The target is the flagellar protein FliJ from Paracoccaceae: MKDERLARLRQMAEMVLETRSAELARATARRDALREQLTALDRLPPAGADLAASQSWFAFEQWASARRAEINLNLAAREAERLGQLQETRRAFGRSQVLGRLKKV

The starting design is an 81-residue minibinder: MRRRTRRERLRRLALDAFEALVEYLSENPDPEENEAVLRIFFRLLRAIADDGRPFRREFREKVSDPALLALLDRLEEEWER

A model of the two together, with the target as the first chain:
């Protein structure tokens, strides 16, 4: 027989888990967007290029280096947020699992 | 058509859950399990309530067992830390 006395508590646990999972997904998307920006800054120097092409590449690389530093600082912050949300999601899942097992007598 | 705010629905759900939980705890003989389940309830309540203030007054009205009241006090002290 299902124990209706715990049904509301299980409902609460499911709501929290859904909320935490959605927050984790958004944090992951923000982290991934920064990784894509970092990848987009990767360019090889021109092979056999004339002086103008080399100077243009060096100017880009100077700008890109500063941009990478900015992105990496932001990425570290987003990864810390994501890891925190991952922990909260794991805790919410564990609580749901414990509550789901209480009726198995 | 009646409409309730999300906060009102969450409050009602939490009160209903606690009322049923008190009945469950009064029948369950395992004190360690009872504390674990009630701790889970307060963790879930904190996740639902933004300001962290529980519906403390309303919950206490549903409890007459002195041992359960003492457990509630201990867990609410942990909440406020």
């Amino acid at each position: 027989m299902k124990d209706e006395r715990l049904a509301r508590l299980r409902q609460m646990a499911e709501m929290v888990l859904e909320t935490r999972s959605a927050e984790l997904a958004r944090a992951t998307a923000r982290r991934d967007a920064l990784r894509e920006q970092l990848t987009a800054l990767d360019r090889l120097p021109p092979a056999g290029a004339d002086l103008a092409a080399s100077q243009s590449w060096f100017a880009f690389e100077q700008w890109a280096s500063a941009r990478r530093a900015e992105i990496n600082l932001n990425l570290a912050a987003r990864e810390a947020e994501r890891l925190g949300q991952l922990q909260e999601t794991r805790r919410a899942f564990g609580r749901s699992q414990v509550l789901g097992r209480l009726k198995k007598v | 058509m009646r409409r309730r705010t999300r906060r009102e629905r969450l409050r009602r759900l939490a009160l209903d859950a606690f009322e049923a939980l008190v009945e469950y705890l009064s029948e369950n003989p395992d004190p360690e399990e009872n504390e674990a389940v009630l701790r889970i309830f307060f963790r879930l309540l904190r996740a639902i309530a933004d300001d962290g203030r529980p519906f403390r007054r309303e919950f206490r009205e549903k409890v007459s067992d002195p041992a359960l009241l003492a457990l509630l006090d201990r867990l609410e002290e942990e909440w406020e830390r």

The site is a helical surface where the target's hydrophobic Leu9, Met12, Met15, Val16, Val98, Leu99 and Leu102 lie among its charged Arg5, Arg8 and Arg95. The binder covers it with helices 1 and 2. Structures and outcomes alike are computed rather than measured, with each effect coming from a comparison of predicted interfaces. Every variant makes replacements in the best binder so far, called the template, and is judged against it.

What does Ile40Pro do in helix 2? It is predicted to be very harmful. Ile40 rests against target Arg95, Val98 and Leu99, whereas the proline variant cannot be placed reliably on the target. Proline lacks the backbone NH that a helix uses for hydrogen bonding, so it probably distorts the helix as well as removing hydrophobic surface.

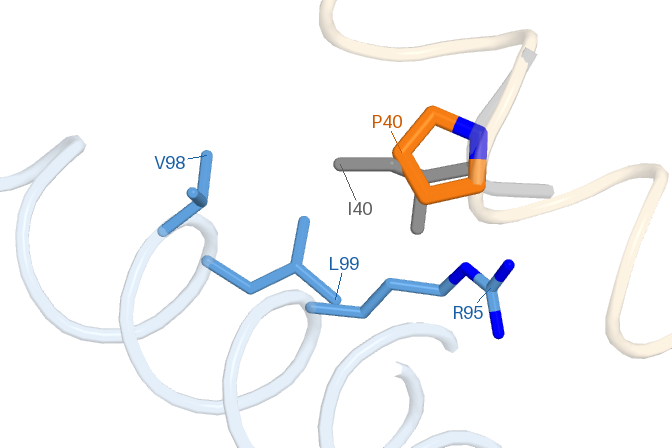
Ile40Pro is laid onto the template's pose by target Arg95, Val98 and Leu99, with the old side chain gray, the new one orange and target residues blue. The close-ups each come from a single predicted structure, whose polar contacts are dashed; a bond that most other predictions lack is treated as absent in the text.

How does Glu23Asp/Glu27Gln/Leu44Phe fare? Predicted affinity is far lower, and the binding geometry becomes uncertain. In helix 1, Glu23 only grazes target Arg5, while Glu27 forms a salt bridge with it that neutral glutamine cannot. In helix 2, Leu44 nestles among target Met12, Ala13, Val16 and Arg95, where a ring may not fit.

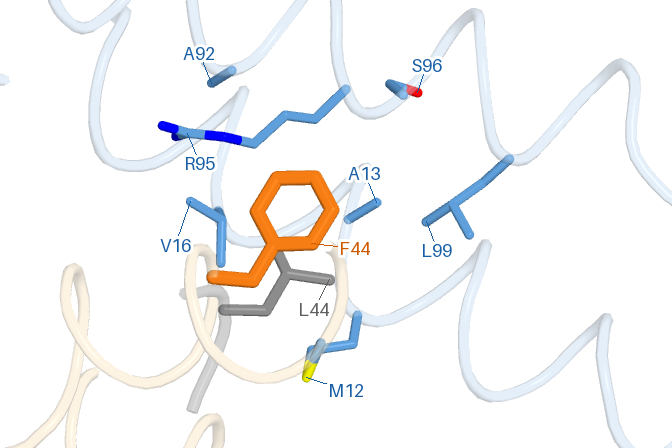
Leu44Phe is shown among target Met12, Ala13, Val16 and Arg95.

What happens with just Glu23Asp/Leu44Phe? This too is predicted to impair binding severely, leaving no dependable pose even with Glu27 retained. Since position 23 is peripheral, crowding by Phe44 is the likelier cause, although neither replacement is tested alone.

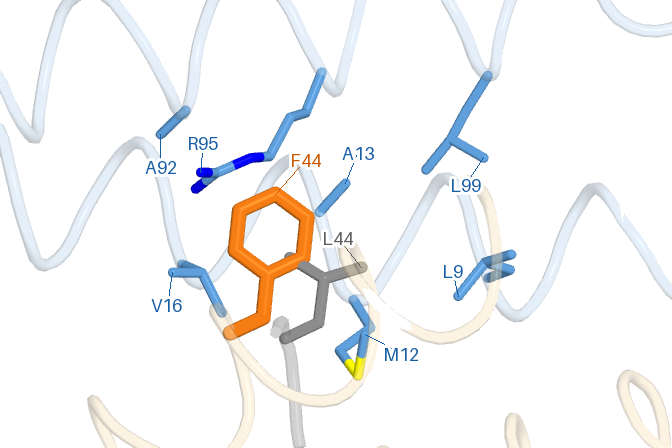
Leu44Phe appears with target Leu9, Met12, Val16 and Leu99.

What follows from Glu23Phe/Phe41Tyr/Leu44Val? It is predicted to destabilize the complex greatly, and no clear arrangement emerges. The template's Phe41 lies against target Leu9 and Met12. Tyrosine may bury a hydroxyl there, and the shorter Val44 may leave a gap, but their effects cannot be separated from that of Phe23.

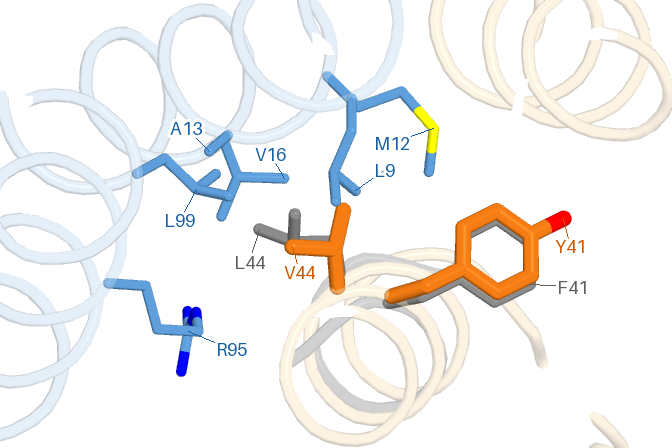
Leu44Val and Phe41Tyr are drawn with target Leu9, Met12 and Val16.

How does Tyr24Leu/Glu27Asp/Arg43Gly compare with the template? Its predicted affinity is lower. Leu24 keeps tyrosine's contacts with target Arg5 and Leu6 and adds target Met1, Asp27 still pairs with target Arg5, and Gly43 largely lets go of target Arg95. Elsewhere, binder Leu13 loses target Arg8, binder Glu33 loses target Leu102, and binder Arg3 approaches the like-charged target Arg26. These indirect changes may contribute to the decline.

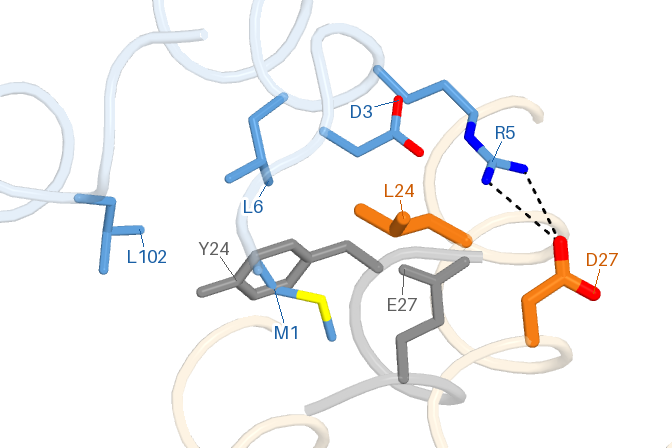
Tyr24Leu and Glu27Asp are shown near target Met1, Arg5 and Leu6.

What is the effect of Arg7Lys/Ala47Ser? It is predicted to improve binding, and it becomes the template. Position 7 has no lasting target contact with either side chain. In helix 2, Ala47 leans on target Val16, while serine lightly brushes both that residue and target Arg20, a border that may suit a small polar group. Binder Arg9 and Ala17 also gain contacts with target Met15 and Leu9, respectively. Neither replacement can be credited alone.

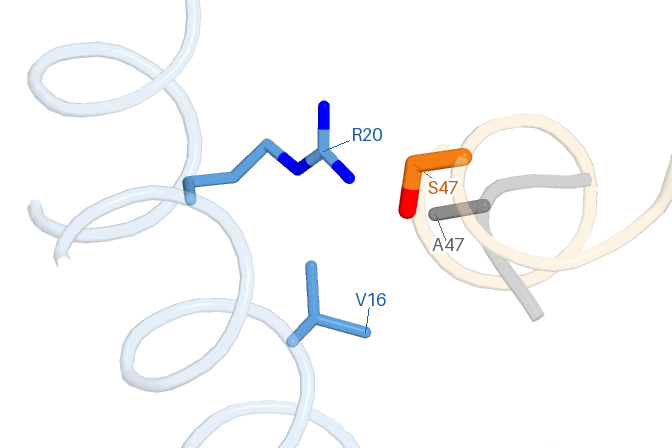
Ala47Ser is shown beside target Val16 and Arg20.

What does Arg43Gly do by itself? It is predicted to be helpful and is carried forward. Arg43 in helix 2 lies against target Arg95, bringing positive charges together, whereas glycine hardly reaches it. Relief of that repulsion plausibly outweighs glycine's usual cost to a helix. The earlier decline may therefore stem from Tyr24Leu or Glu27Asp, though the template has since changed.

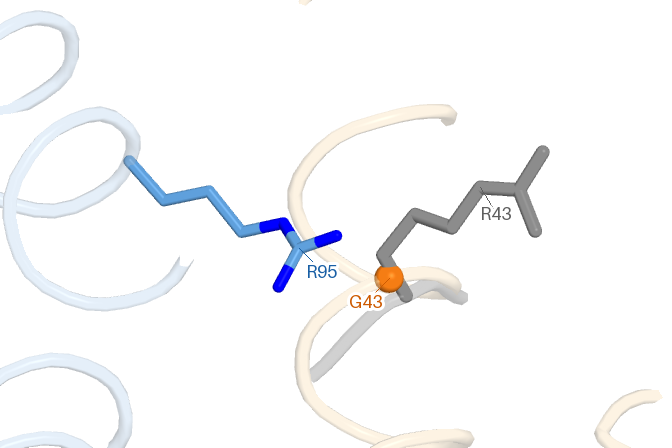
Arg43Gly is drawn opposite target Arg95.

How does the complex respond to Ile40Leu? Predicted affinity is lower. Leucine meets the same target Arg95, Val98 and Leu99, but binder Glu33 loses its contact with target Leu102. The side chains are isomers that branch at different carbons, so shape appears to matter here as well as hydrophobicity.

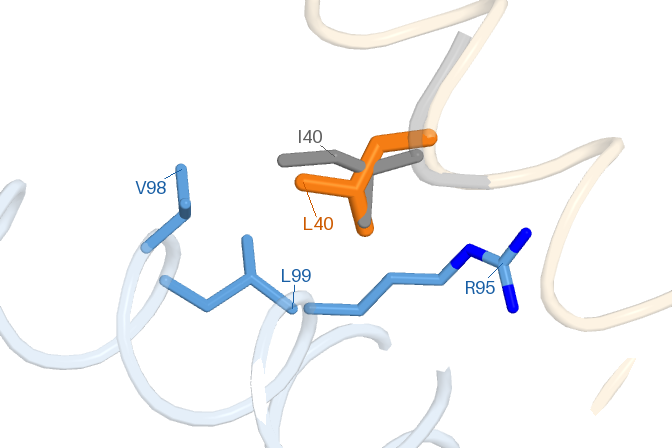
Ile40Leu appears against target Arg95, Val98 and Leu99.

What comes of Glu33Val/Leu45Ile? It is predicted to be very harmful, with the binder's placement left in doubt. In the template, Glu33 touches target Leu102 and Leu45 only skims target Met12. Both new residues branch at the beta carbon, which may weaken helix 2, but the contacts alone do not explain so large an effect.

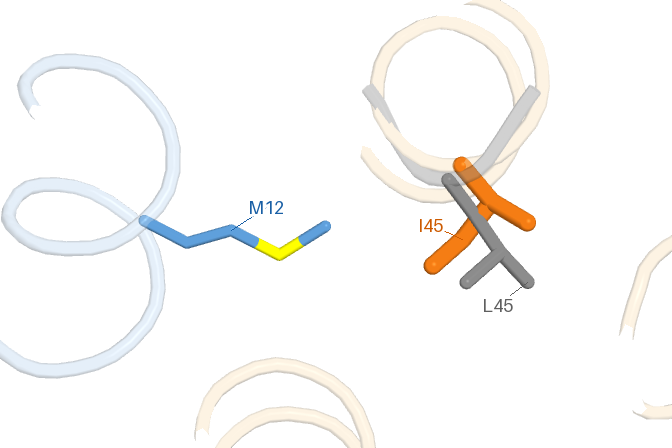
Leu45Ile is shown near target Met12.

Where does Arg6Gln/Glu33Ala/Ser47Asn stand? It is predicted to impair binding. In the current template, Arg6 of helix 1 forms a salt bridge with target Glu18, and Ser47 has a backbone hydrogen bond to target Arg20. Asn47 also hydrogen bonds to that arginine and touches target Val16. However, Gln6 gives up the bridge and Ala33 no longer reaches target Leu102, losses that probably dominate.

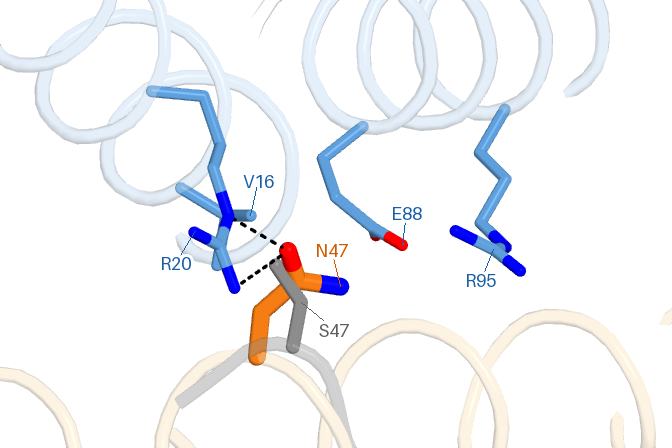
Ser47Asn is drawn with target Val16, Arg20, Glu88 and Arg95.

What does Ile40Tyr/Phe41Val/Ile48Trp do to the complex? It is predicted to destabilize it greatly, and no trustworthy pose remains. Tyrosine adds bulk where Ile40 meets target Val98 and Leu99, valine removes the ring covering target Leu9 and Met12, and tryptophan enlarges a residue at the fringe of target Met12 and Val16. Any of these could spoil the fit of helix 2.

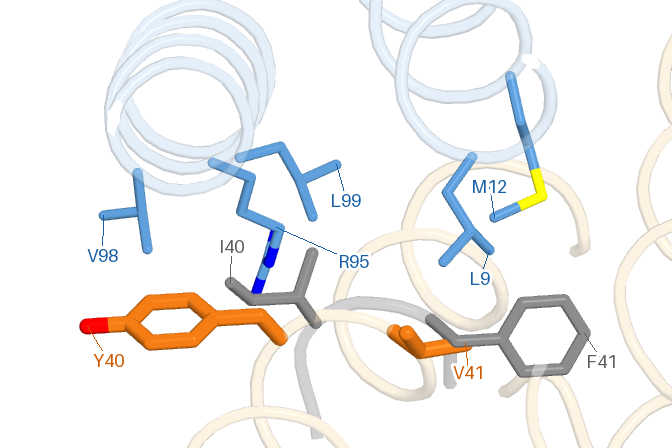
Ile40Tyr and Phe41Val appear with target Leu9, Met12, Val98 and Leu99.

How does Leu10Asn in helix 1 fare? It is predicted to be harmful. Asparagine still touches target Met15, but a polar amide is probably a poorer partner for methionine than leucine is. Binder Arg6 also loses its bridge to target Glu18, and binder Tyr24 its contact with target Asp3.

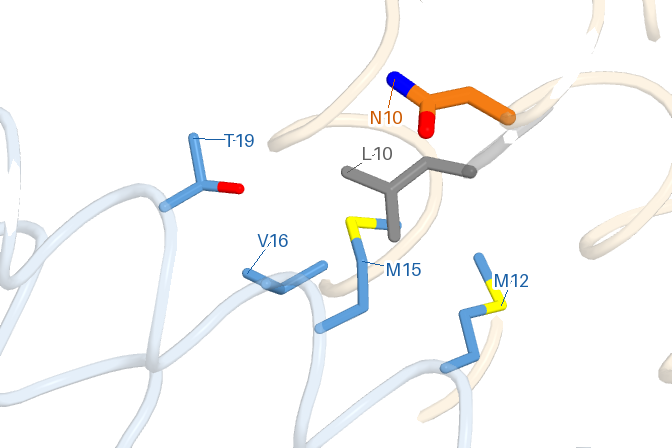
Leu10Asn is shown with target Met12, Met15, Val16 and Thr19.

What happens with Leu44Lys? Predicted affinity is far lower, and the binder has no well-defined position. Lysine would put a charge among target Met12, Ala13 and Val16, close to the positive target Arg95. As a lone replacement, this is the most direct evidence that position 44 needs a hydrophobic side chain.

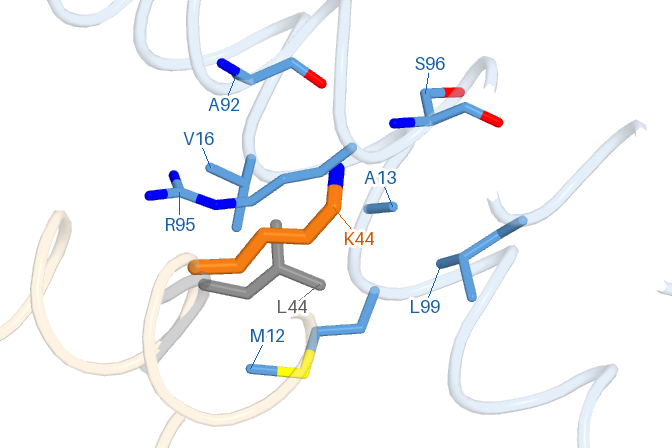
Leu44Lys is laid onto the template's pose among target Met12, Ala13, Val16 and Arg95.

What is the result of Ala20Thr/Phe41Met? It is predicted to destabilize the complex. Thr20 extends alanine's contact with target Arg5 to target Arg8 and Leu9, while Met41 keeps target Leu9 but loses target Met12. The pose shifts: binder Leu10 slides from target Met15 to Thr19, and binder Arg6 leaves target Glu18 and nears the like-charged target Arg26. Added local contacts thus need not make a better interface.

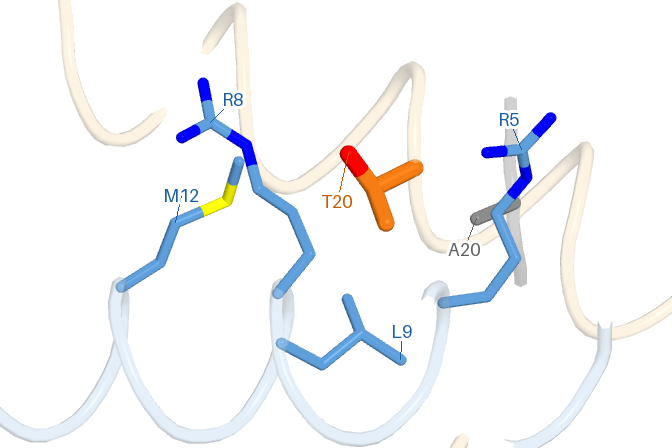
Ala20Thr is drawn beside target Arg5, Arg8, Leu9 and Met12.

How does Ala14Glu/Glu23Lys/Glu33Phe compare? It is predicted to impair binding severely. Phe33 maintains the contact with target Leu102, while positions 23 and 20 of the binder both lose touch with target Arg5. Glu14 puts a carboxylate where alanine meets the hydrophobic target Met12. Burying that charge is a plausible cause, though repulsion between Lys23 and target Arg5 could also contribute.

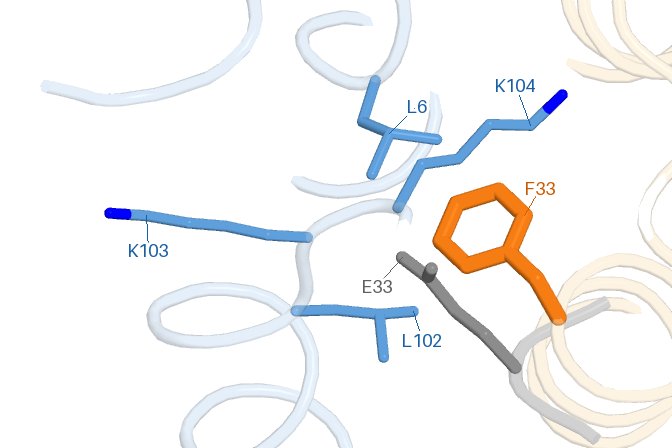
Glu33Phe appears near target Leu6, Leu102, Lys103 and Lys104.

What follows from Leu13His/Leu44Lys/Ser47Ile? It is predicted to be very harmful, and the complex cannot be modelled with confidence. Leu44Lys does this on its own, so little can be learned about the others. Histidine may also disturb the fit of Leu13 against target Arg8, Gln11, Met12 and Met15, and Ile47 adds bulk near target Arg20.

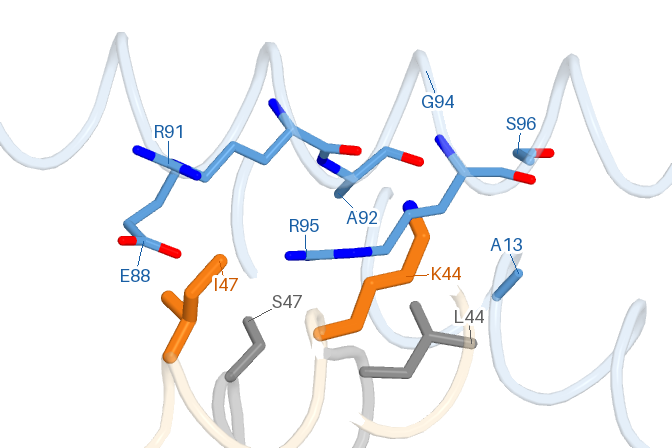
Leu44Lys and Ser47Ile are laid onto the template's pose near target Ala13, Glu88 and Arg95.

What does Arg6Leu/Ser47Lys do? Its predicted affinity is far lower. Leu6 gives up target Glu18 and Thr19 for a faint touch on target Met15. Lys47 exchanges the backbone hydrogen bond to target Arg20 for a salt bridge with target Glu88. The new ion pair apparently does not repay what is lost.

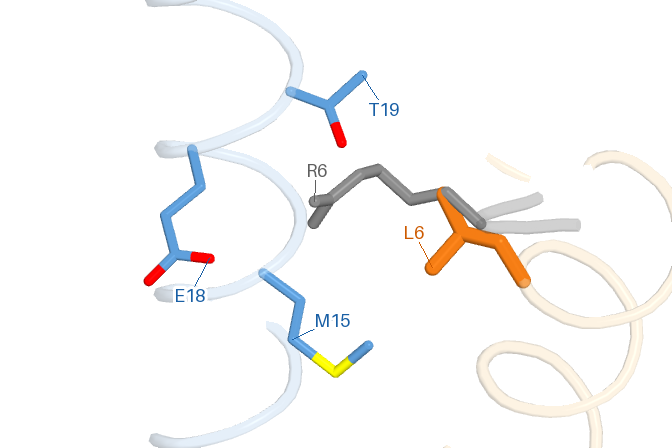
Arg6Leu is shown with target Met15, Glu18 and Thr19.

Where does Arg6Thr/Ala20Asp/Leu45Val stand? It is predicted to be harmless, about level with the template, which is retained. Thr6 loses the bridge to target Glu18, but Asp20 forms one with target Arg8 while still touching target Arg5. Val45, like leucine, only grazes target Met12. The loss and the gain may roughly cancel.

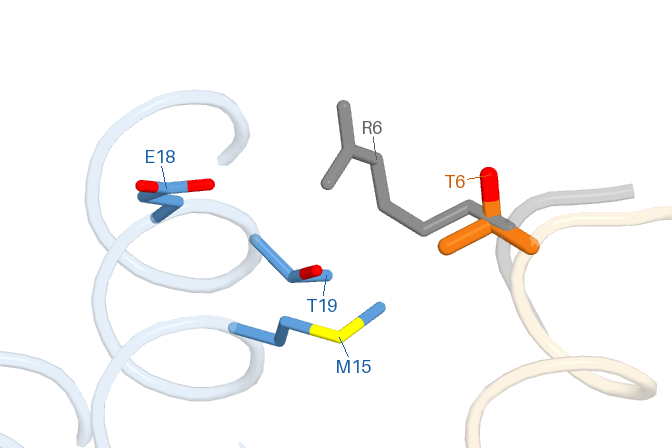
Arg6Thr is drawn near target Met15, Glu18 and Thr19.

What is the effect of Leu15Asp/Ala20Asp/Glu27Asp? It is predicted to stabilize the complex, and it becomes the template. Asp20 again pairs with target Arg8, this time with binder Arg6 unchanged. Asp27 preserves the bridge to target Arg5, position 15 stays out of regular contact, and binder Tyr24 loses target Asp3. The new bridge is the most apparent explanation, although no variant isolates it.

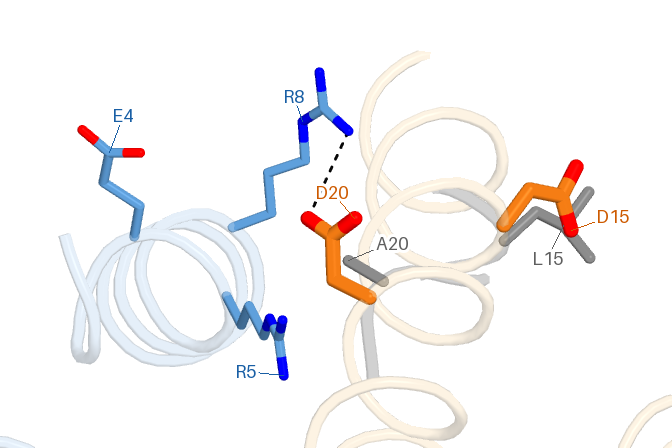
Ala20Asp and Leu15Asp appear with target Glu4, Arg5 and Arg8.

The best design overall carries Arg7Lys/Leu15Asp/Ala20Asp/Glu27Asp/Arg43Gly/Ala47Ser. Its interface is modelled with confidence, and its predicted affinity is far higher than that of the starting design.

Its sequence is: MRRRTRKERLRRLADDAFEDLVEYLSDNPDPEENEAVLRIFFGLLRSIADDGRPFRREFREKVSDPALLALLDRLEEEWER

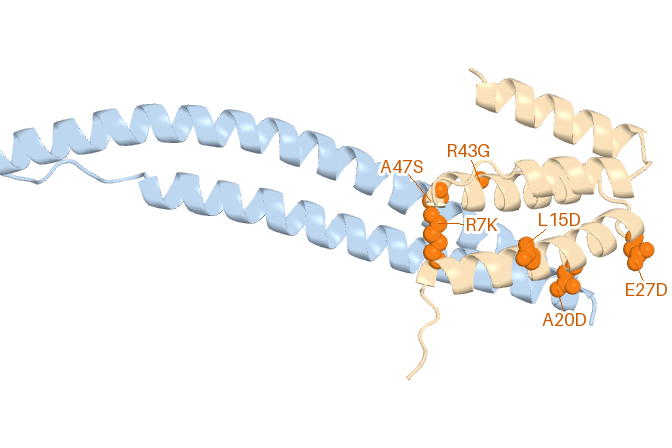
The final complex shows the target in pale blue and the binder in pale orange, with side chains that differ from the start as orange spheres.

For this target, the predictions favor a closely fitted hydrophobic center. On helix 1, Leu10, Leu13 and a small Ala14 cover target Met12 and Met15. On helix 2, Ile40 meets target Val98 and Leu99, Phe41 spans target Leu9 and Met12, and Leu44 fills the space by target Ala13 and Val16. Single replacements support the choices at positions 10, 40 and 44, while the rest are inferred from combined ones.

Around that center, they favor acidic residues at binder positions 20 and 27, facing target Arg8 and Arg5, and glycine over arginine at 43, beside target Arg95. A small polar Ser47 near target Arg20 seems suitable, as do Tyr24 by target Leu6 and Glu33 by target Leu102. Binder Arg6 may be worth keeping, though its salt bridge is not among the final design's contacts. The predictions argue against proline at 40, polar or charged groups in the hydrophobic center, positive charges beside the target's arginines, and changes in size or branching at 40, 41 and 44.